# Minibinder variants against NADH dehydrogenase subunit 8-A

The target is NADH dehydrogenase [ubiquinone] 1 alpha subcomplex subunit 8-A, from Streptophytina.

Target sequence: MASATVDPSGNPIPTSAVLMAASKHLAVKCRSENLAFIKCKKKDPNPEKCLDKGREVTHCVLNLLKSLHQTCPKELDAYAGCLYYYTNEFDLCRKEQEVFEKACSLSE

Starting binder sequence: NPNAITFEEVERLLVAAVSFLNIFPTFGLISQKDFEDLADLAKEIYDLIQEVDLDDPDVQELIDYIADVTGYMIETLQKILDQ

This is the structural model for those sequences.
């Protein structure tokens, strides 16, 4: 399967496939942070004003991914691997999606 | 078409795209210009999502278009990461 790119500290940087696999969970758990960034960008074109909001998105995302890797690592890897192989085509990975979402169900 | 991308899934695509984009400056992986161009694209995608009318009989064409544009954003970020 695809290797994760690592940051300077040696931690895996999330790939697009991992983030696409987790997108439903991200939309629930990190909704406020995502919306705050987009709303900041809509109101203020100055990039410096929205960097704090962007960092909050990143913190929420990385914490969520850590939780998913602890709870359902094999199912997440299988779904993300499918998305990686098919260049993020959701409709080609519905079986892996179903297995992943059963293993790491959404909470309210 | 039961396998067609849903509006909820398109909203999740934008969440993934914004989440991905904001990782890049934290790790010094993106120029400021590219970050701002992609952030502007995310804002435009969000605006398109707000225009979706689920009662429109042609809404699936708009949903597919938004998915394509959001997918382009994600692919661009992945190419930057792969450099």
């Amino acid at each position: 399967m695809a290797s994760a790119t690592v940051d300077p500290s040696g931690n895996p940087i999330p790939t697009s496939a991992v983030l696409m696999a987790a997108s439903k969970h991200l939309a629930v758990k990190c909704r406020s942070e995502n919306l705050a960034f987009i709303k900041c960008k809509k109101k203020d074109p100055n990039p410096e004003k929205c960097l704090d909001k962007g960092r909050e998105v990143t913190h929420c995302v990385l914490n969520l991914l850590k939780s998913l890797h602890q709870t359902c690592p094999k199912e997440l890897d299988a779904y993300a691997g499918c998305l990686y192989y098919y260049t993020n085509e959701f409709d080609l990975c519905r079986k892996e999606q179903e297995v992943f979402e059963k293993a790491c169900s959404l909470s309210e | 078409n039961p396998n067609a991308i849903t509006f909820e899934e398109v909203e999740r695509l934008l969440v993934a795209a914004v989440s991905f984009l904001n990782i890049f400056p934290t790790f010094g992986l993106i120029s400021q210009k590219d970050f701002e161009d992609l952030a502007d694209l995310a804002k435009e995608i969000y605006d398109l999502i707000q225009e979706v009318d689920l009662d429109d009989p042609d809404v699936q064409e708009l949903i597919d278009y938004i998915a394509d544009v959001t997918g382009y954003m994600i692919e661009t970020l992945q190419k930057i990461l792969d450099q």

All structures and binding effects here are computed rather than measured, so they may be mistaken.

## 1. Phe20 to Thr, Lys43 to Gln

In the starting binder, the first working design, Phe20 rests against target Thr15, Ser16 and Leu19, while Lys43 lies along target Lys41 and Lys42. Changing Phe20 to Thr and Lys43 to Gln is expected to hurt binding greatly, and the variant is set aside.

No reliable bound arrangement emerges. Threonine probably covers much less of the target than the aromatic ring does, although the effects of the two substitutions cannot be separated.

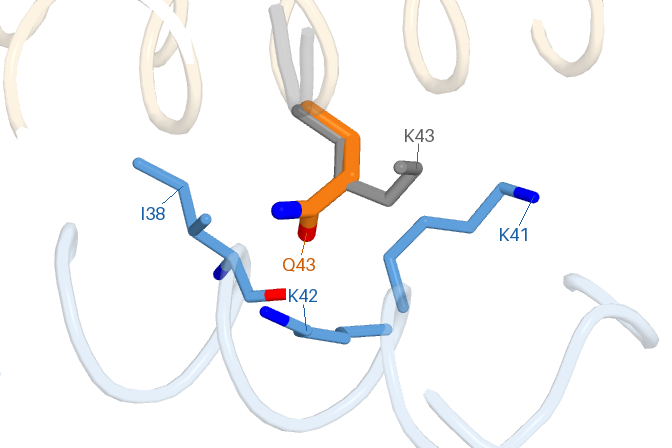
Binder Lys43 to Gln, with the old side chain in gray, the new one in orange, and target Ile38, Lys41 and Lys42 in blue. Dashes in these pictures mark polar contacts in a single prediction; the text goes by what most predictions agree on, which may be fewer bonds.

## 2. Asp40 to Ala

Changing binder Asp40 to Ala replaces a side chain that touches target Lys41 and forms a salt bridge with it. This is expected to hurt, so Asp40 stays.

Alanine makes no lasting contact with the target. The acid may be useful for offsetting the positive charge gathered here, where binder Lys43 meets target Lys41 and Lys42.

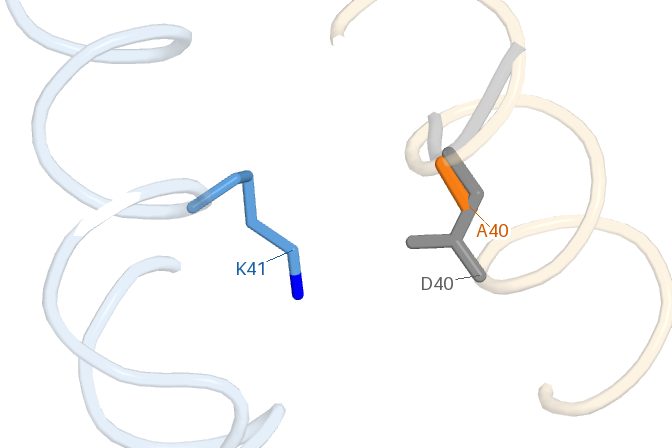
Binder Asp40 to Ala beside target Lys41.

## 3. Glu8 to Ala, Phe20 to Lys, Asp47 to Leu

This variant changes binder Glu8 to Ala, Phe20 to Lys and Asp47 to Leu. Glu8 has no regular partner, Phe20 covers target Thr15, Ser16 and Leu19, and Asp47 pairs with target Lys42. The combination is expected to hurt severely and is dropped.

The binder cannot be placed with confidence. A charge in the ring's nonpolar site and the removal of a salt bridge are both plausible causes.

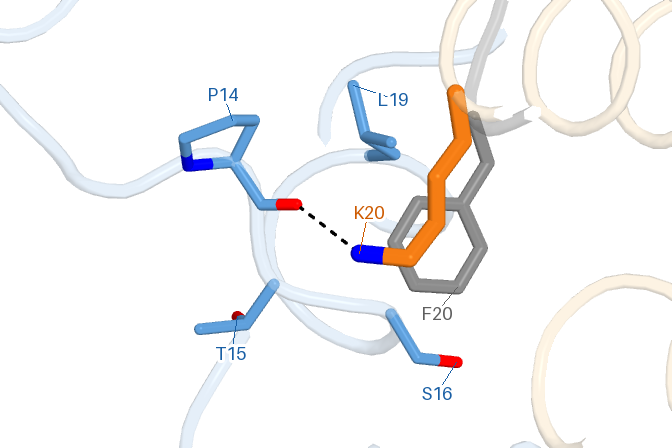
Binder Phe20 to Lys near target Pro14, Thr15, Ser16 and Leu19.

## 4. Ala39 to Val, Tyr46 to Arg

On the binder's second helix, Ala39 sits against target Phe37 and Lys41, and Tyr46 spans target Leu35, Ile38 and Lys42. Together, Ala39 to Val and Tyr46 to Arg are expected to hurt badly. Neither is kept.

The new contacts are uncertain. Arginine would bring positive charge to a largely hydrophobic patch beside a lysine, while branched valine may crowd a space that suits alanine.

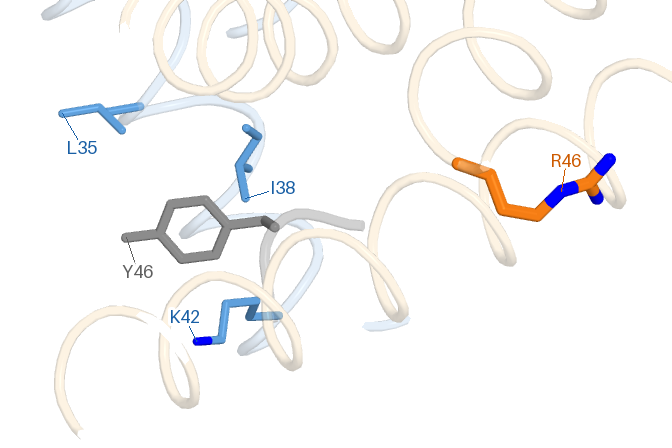
Binder Tyr46 to Arg, laid onto the earlier design's pose, with target Leu35, Ile38 and Lys42.

## 5. Ala16 to Ile, Leu81 to Ile

Binder Ala16 faces target Met20 from the middle of the first helix, and Leu81 meets target Ile13 from the end of the third. Changing Ala16 to Ile and Leu81 to Ile is expected to hurt a great deal, leaving the working design unchanged.

There is no dependable complex to inspect. Extra bulk at position 16 could hold the first helix away from the target, though the change of shape at 81 may contribute.

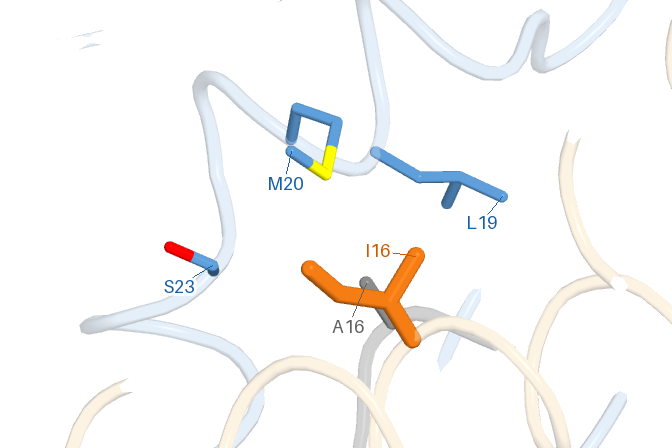
Binder Ala16 to Ile facing target Leu19, Met20 and Ser23.

## 6. Phe20 to Leu, Ile23 to Asn, Ala39 to Gln

The binder substitutions are Phe20 to Leu at target Thr15, Ser16 and Leu19, Ile23 to Asn at target Pro14, and Ala39 to Gln at target Phe37 and Lys41. The set is expected to hurt greatly and is not carried forward.

Its position on the target is unresolved. The first two changes plausibly erode a continuous hydrophobic surface on neighbouring helical turns, and glutamine needs more room than alanine.

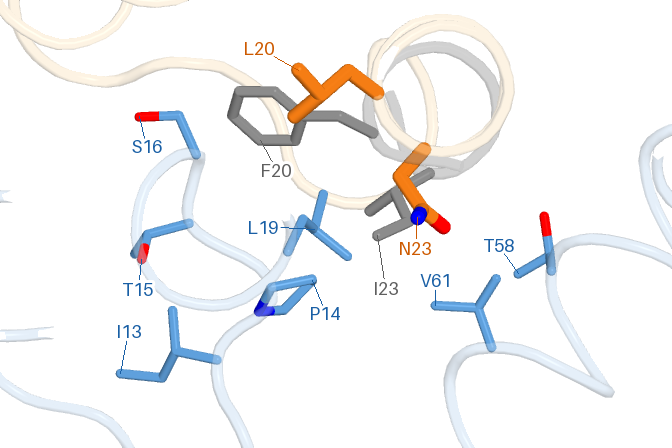
Binder Phe20 to Leu and Ile23 to Asn, with target residues including Pro14, Ser16, Leu19 and Val61.

## 7. Phe20 to Ile

Binder Phe20 to Ile alters only the residue lying on target Thr15, Ser16 and Leu19. It is expected to hurt severely, so phenylalanine remains.

This single change leaves no trustworthy bound model. Hydrophobic character alone appears insufficient, and the site probably needs the ring's reach and flat face. Losing that ring could also account for variants 1, 3 and 6, which therefore say little about their other substitutions.

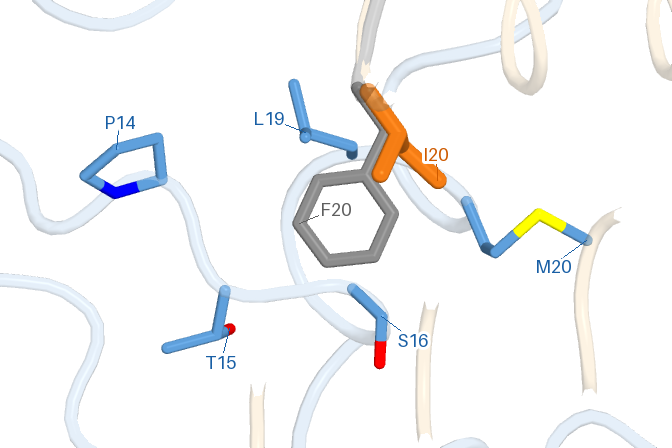
Binder Phe20 to Ile among target Pro14, Thr15, Ser16, Leu19 and Met20.

## 8. Lys43 to Ile

Binder Lys43 to Ile alters the residue lying along target Lys41 and Lys42. It is expected to help, and this variant becomes the working design.

Ile43 keeps both neighbours, probably fitting against their hydrocarbon stems without adding another positive charge. Elsewhere, binder Gln32 reaches target Pro47, while binder Ala39 loses contact with target Phe37 and Lys41. The salt bridge from binder Asp40 to target Lys41 also disappears; it may matter less once position 43 is neutral.

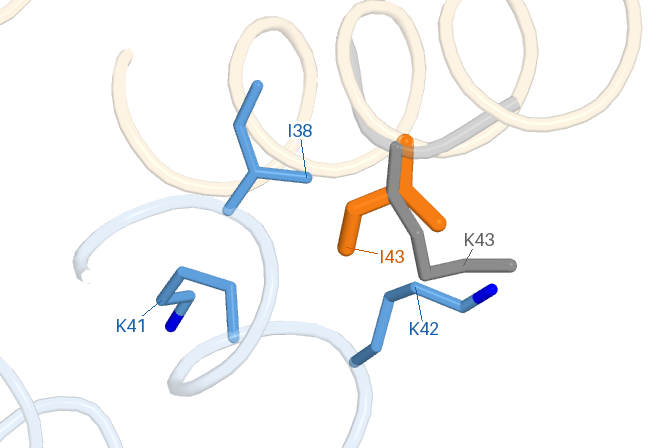
Binder Lys43 to Ile beside target Ile38, Lys41 and Lys42.

## 9. Asn3 to Gly, Val15 to Met, Leu81 to Lys

In the working design, Asn3 makes a backbone hydrogen bond with target Arg94, Val15 touches target Leu26, Ala27 and Asn34, and Leu81 now meets target Thr5. Changing Asn3 to Gly, Val15 to Met and Leu81 to Lys is expected to make little difference, so the variant is not adopted.

Gly3 only grazes target Asp91 and Arg94, Met15 contacts target Ala27 and Asn34, and Lys81 lies on target Ile13. Binder Ser19 adds contact with target Leu26 and a backbone hydrogen bond with Asn34, and binder Ile74 reaches target Met20. Gains and losses may cancel.

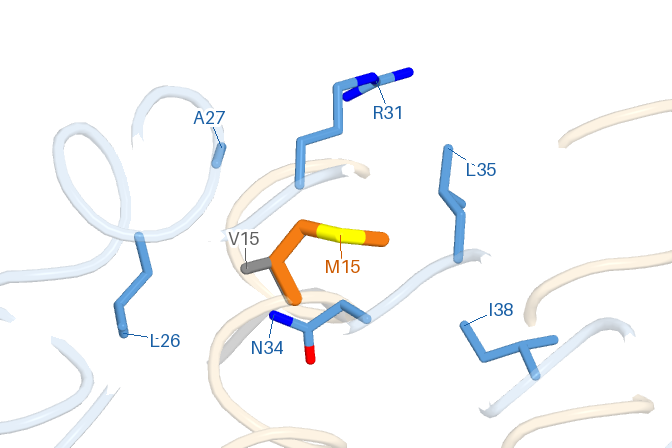
Binder Val15 to Met, with target residues including Leu26, Ala27, Arg31 and Asn34.

## 10. Phe35 to His

Changing binder Phe35 to His swaps the ring that rests on target Phe37. The substitution is expected to hurt and is set aside.

His35 still touches that residue, and binder Leu21 and Ala39 join it there, with Ala39 also regaining target Lys41. A smaller, more polar ring is probably a poorer partner for phenylalanine, and the added contacts do not appear to compensate.

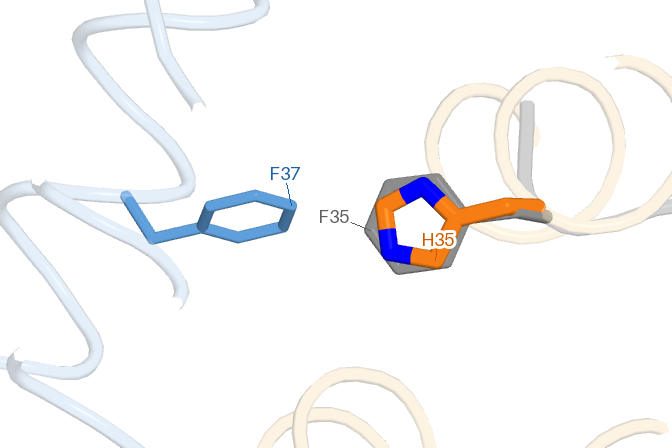
Binder Phe35 to His against target Phe37.

## 11. Glu9 to Asp, Ser19 to Asn, Asn22 to Arg

This variant changes binder Glu9 to Asp, Ser19 to Asn and Asn22 to Arg. Glu9 touches target Phe90 and pairs with Arg94, while Ser19 hydrogen bonds to target Asn34 and touches Val61. Asn22 nestles among target Phe37, Gly54 and Val57, with a backbone hydrogen bond to Thr58. Together the changes are expected to hurt greatly, and none is kept.

No convincing bound structure results. Arginine may be too long for the hollow by target Gly54, but the other substitutions could share the cost.

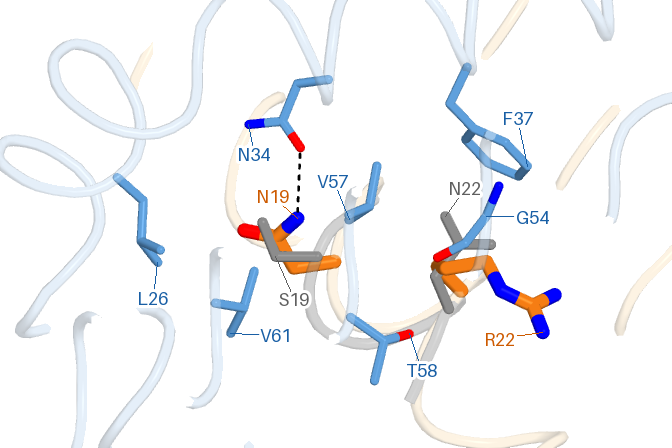
Binder Asn22 to Arg and Ser19 to Asn, with target residues including Asn34, Phe37, Gly54 and Val61.

## 12. Glu11 to Asp, Val15 to Met

Binder Glu11 has no consistent target contact, while Val15 meets target Leu26, Ala27 and Asn34. Pairing Glu11 to Asp with Val15 to Met is expected to help, and both enter the working design.

Asp11 forms a salt bridge with target Arg31, and Met15 lies against target Ala27, Arg31 and Asn34. Binder Ser19 again gains target Leu26 and a backbone hydrogen bond with Asn34. The shorter acid may hold the arginine where methionine can pack against it. Met15 also appears in the neutral variant 9, which hints at a role for Asp11 without isolating it.

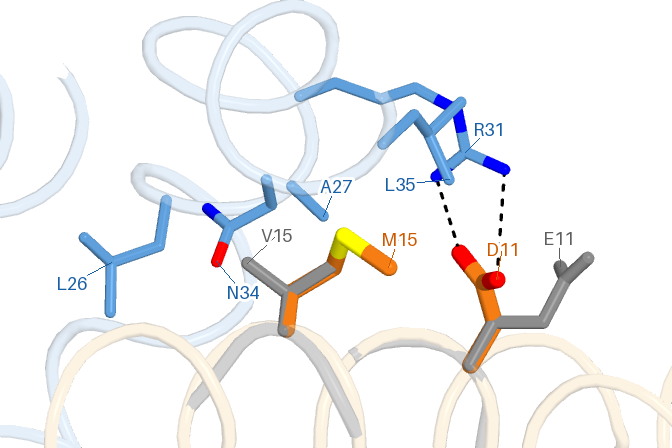
Binder Val15 to Met and Glu11 to Asp near target Leu26, Ala27, Arg31, Asn34 and Leu35.

## 13. Asp11 to Arg, Ile74 to Ala, Leu81 to Lys

Binder Asp11 pairs with target Arg31, Ile74 covers target Ser16 and Met20, and Leu81 touches target Thr5 and Ile13. Changing Asp11 to Arg, Ile74 to Ala and Leu81 to Lys is expected to hurt badly, so the working design stands.

The modelled complex is too uncertain to show new contacts. Likely costs are repulsion between the new arginine and target Arg31, and a gap left by shrinking binder Ile74.

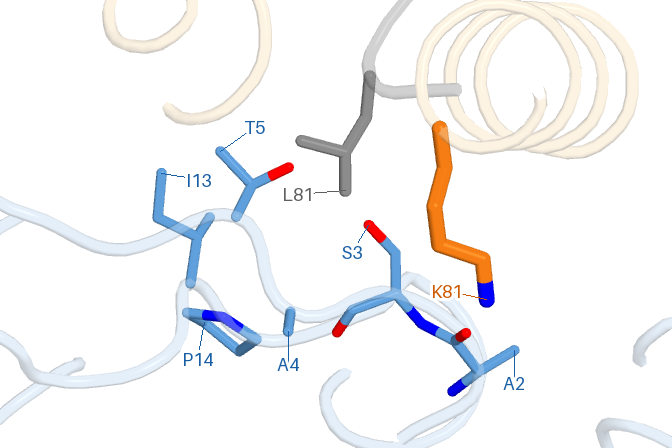
Binder Leu81 to Lys, laid onto the earlier design's pose, with target residues including Thr5, Ile13 and Pro14.

## 14. Arg12 to Ser, Ser19 to Met

Binder Arg12 lies against target Ser23 and the similarly charged Lys24. Binder Ser19 touches target Leu26 and Val61 and hydrogen bonds with Asn34. Arg12 to Ser combined with Ser19 to Met is expected to hurt, and the pair is dropped.

Ser12 keeps the same neighbours, while Met19 reaches target Leu26, Cys30, Asn34, Val57 and Val61 but lacks serine's hydrogen bonds. Among other shifts, binder Glu9 gains a salt bridge with target Lys24, and binder Leu14 and Met15 lose target Ile38 and Arg31, respectively. Bulk and lost hydrogen bonding at 19 may outweigh any relief of repulsion at 12.

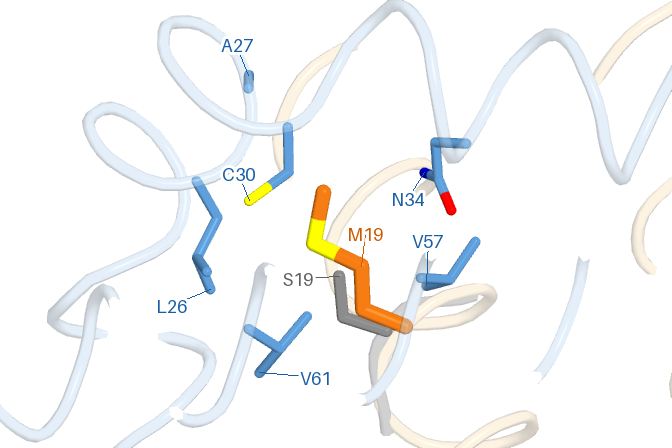
Binder Ser19 to Met among target Leu26, Ala27, Cys30, Asn34, Val57 and Val61.

## 15. Glu9 to Asp, Phe27 to His

Binder Glu9 to Asp shortens the acid that meets target Phe90 and Arg94, and Phe27 to His replaces the ring on target Asp7, Pro8 and Ile13. The variant is expected neither to help nor to hurt appreciably, and is not adopted.

Asp9 preserves both the packing and the salt bridge. His27 contacts only target Asp7 but hydrogen bonds to it, possibly an even trade. Binder Arg12 gains a hydrogen bond to target Ser23 while approaching the like charge of Arg94. The tolerance of Asp9 here suggests that variant 11 suffers mainly from its other changes.

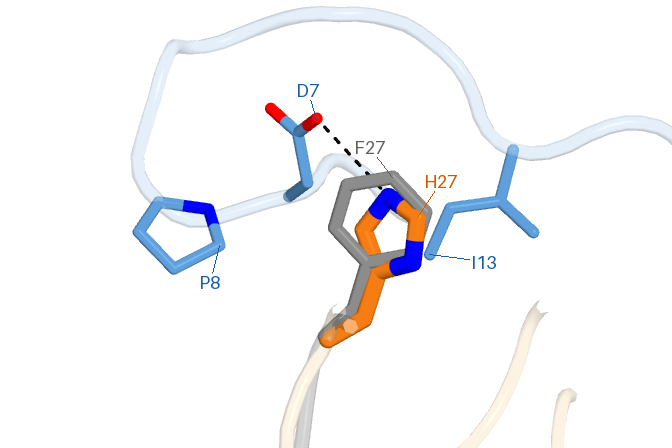
Binder Phe27 to His beside target Asp7, Pro8 and Ile13.

## 16. Ala4 to Val, Asp11 to Ile

Ala4, in the binder's opening loop, makes a backbone hydrogen bond with target Arg94, and Asp11 pairs with target Arg31. Changing Ala4 to Val and Asp11 to Ile is expected to hurt. Neither goes forward.

Both new residues lack stable target contacts. Binder Glu9 loses target Phe90 and binder Ser19 loses its backbone bond with target Asn34, although binder Leu29 gains target Ile13. Giving up the polar links to the target's arginines is a plausible explanation.

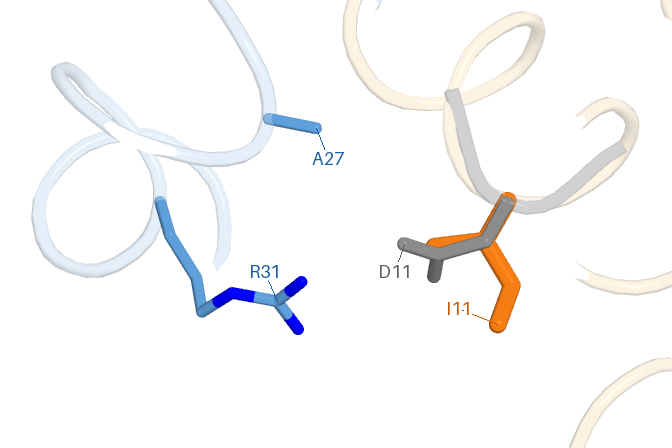
Binder Asp11 to Ile near target Ala27 and Arg31.

## 17. Arg12 to Gly, Phe24 to Leu, Leu81 to Lys

This variant changes binder Arg12 to Gly, Phe24 to Leu and Leu81 to Lys. Arg12 sits against target Ser23 and Lys24, Phe24 has no regular target partner, and Leu81 touches target Thr5 and Ile13. The combination is expected to help, and all three join the working design.

Gly12 just brushes target Ser23 and Ala27, Leu24 still lacks a partner, and Lys81 retains target Ile13. Binder Glu8 and Glu9 now reach target Lys24. Binder Met15 trades target Arg31 for Leu26, while binder Ser19 and Phe20 lose target Leu26 and Thr15, respectively. Removing arginine may ease repulsion and let the acids approach the lysine, but no substitution is tested alone.

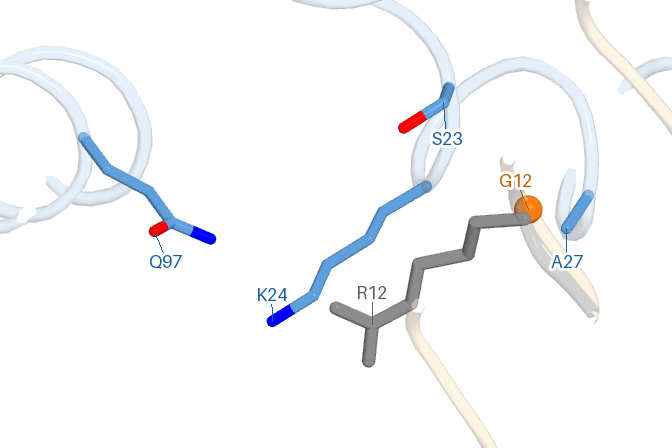
Binder Arg12 to Gly with target Ser23, Lys24, Ala27 and Gln97.

## 18. Ala4 to Gly

Binder Ala4 to Gly removes the methyl group from a residue whose backbone hydrogen bonds with target Arg94. Binding is expected to stay about the same, and alanine is retained.

Gly4 keeps that bond, although binder Asn3 loses its own to the same arginine. The methyl group seems to add little, as would suit a contact made through the backbone.

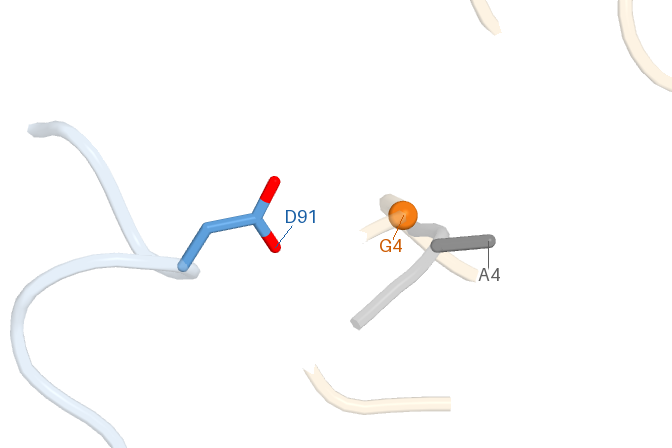
Binder Ala4 to Gly near target Asp91.

## The final design and what the predictions favor

Variant 17 is the best overall, with a confidently modelled interface and far better predicted binding than the start. It carries Glu11 to Asp, Arg12 to Gly, Val15 to Met, Phe24 to Leu, Lys43 to Ile and Leu81 to Lys.

Final binder sequence: NPNAITFEEVDGLLMAAVSFLNILPTFGLISQKDFEDLADLAIEIYDLIQEVDLDDPDVQELIDYIADVTGYMIETLQKIKDQ

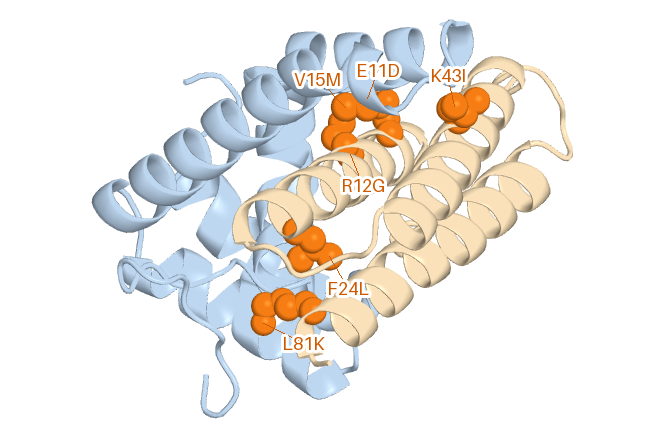
The whole final complex, with the target in pale blue, the binder in pale orange and side chains that differ from the start as orange spheres.

The predictions favor a binder whose first helix lays nonpolar residues, including Leu13, Leu14, Met15, Val18, Phe20 and Ile23, along the target, with the second helix covering target Phe37 to Lys42. Single substitutions give the clearest preferences: phenylalanine at binder position 20 against target Ser16 and Leu19, phenylalanine at 35 against target Phe37, and isoleucine over lysine at 43. Binder Tyr46, Ile74 and Gln78 extend the modelled interface, though none is tested separately.

Around this core, the predictions favor acids facing the target's basic residues: binder position 9 with target Arg94, 11 with Arg31, 36 with Lys41, and 47 with Lys42. Either acid appears to serve at 9, and aspartate is preferred to alanine at 40, at least while 43 is lysine. Combined substitutions suggest a small, uncharged residue at binder position 12, alanine at 16, and compact hydrogen-bonding residues at 19 and 22, with more latitude at 27 and 81.

The predictions weigh most clearly against replacing the binder's ring at 20 or making the ring at 35 polar. More tentatively, they disfavor bulk at 16, 19, 22 and 39, and positive charge opposite the target's lysines and arginines.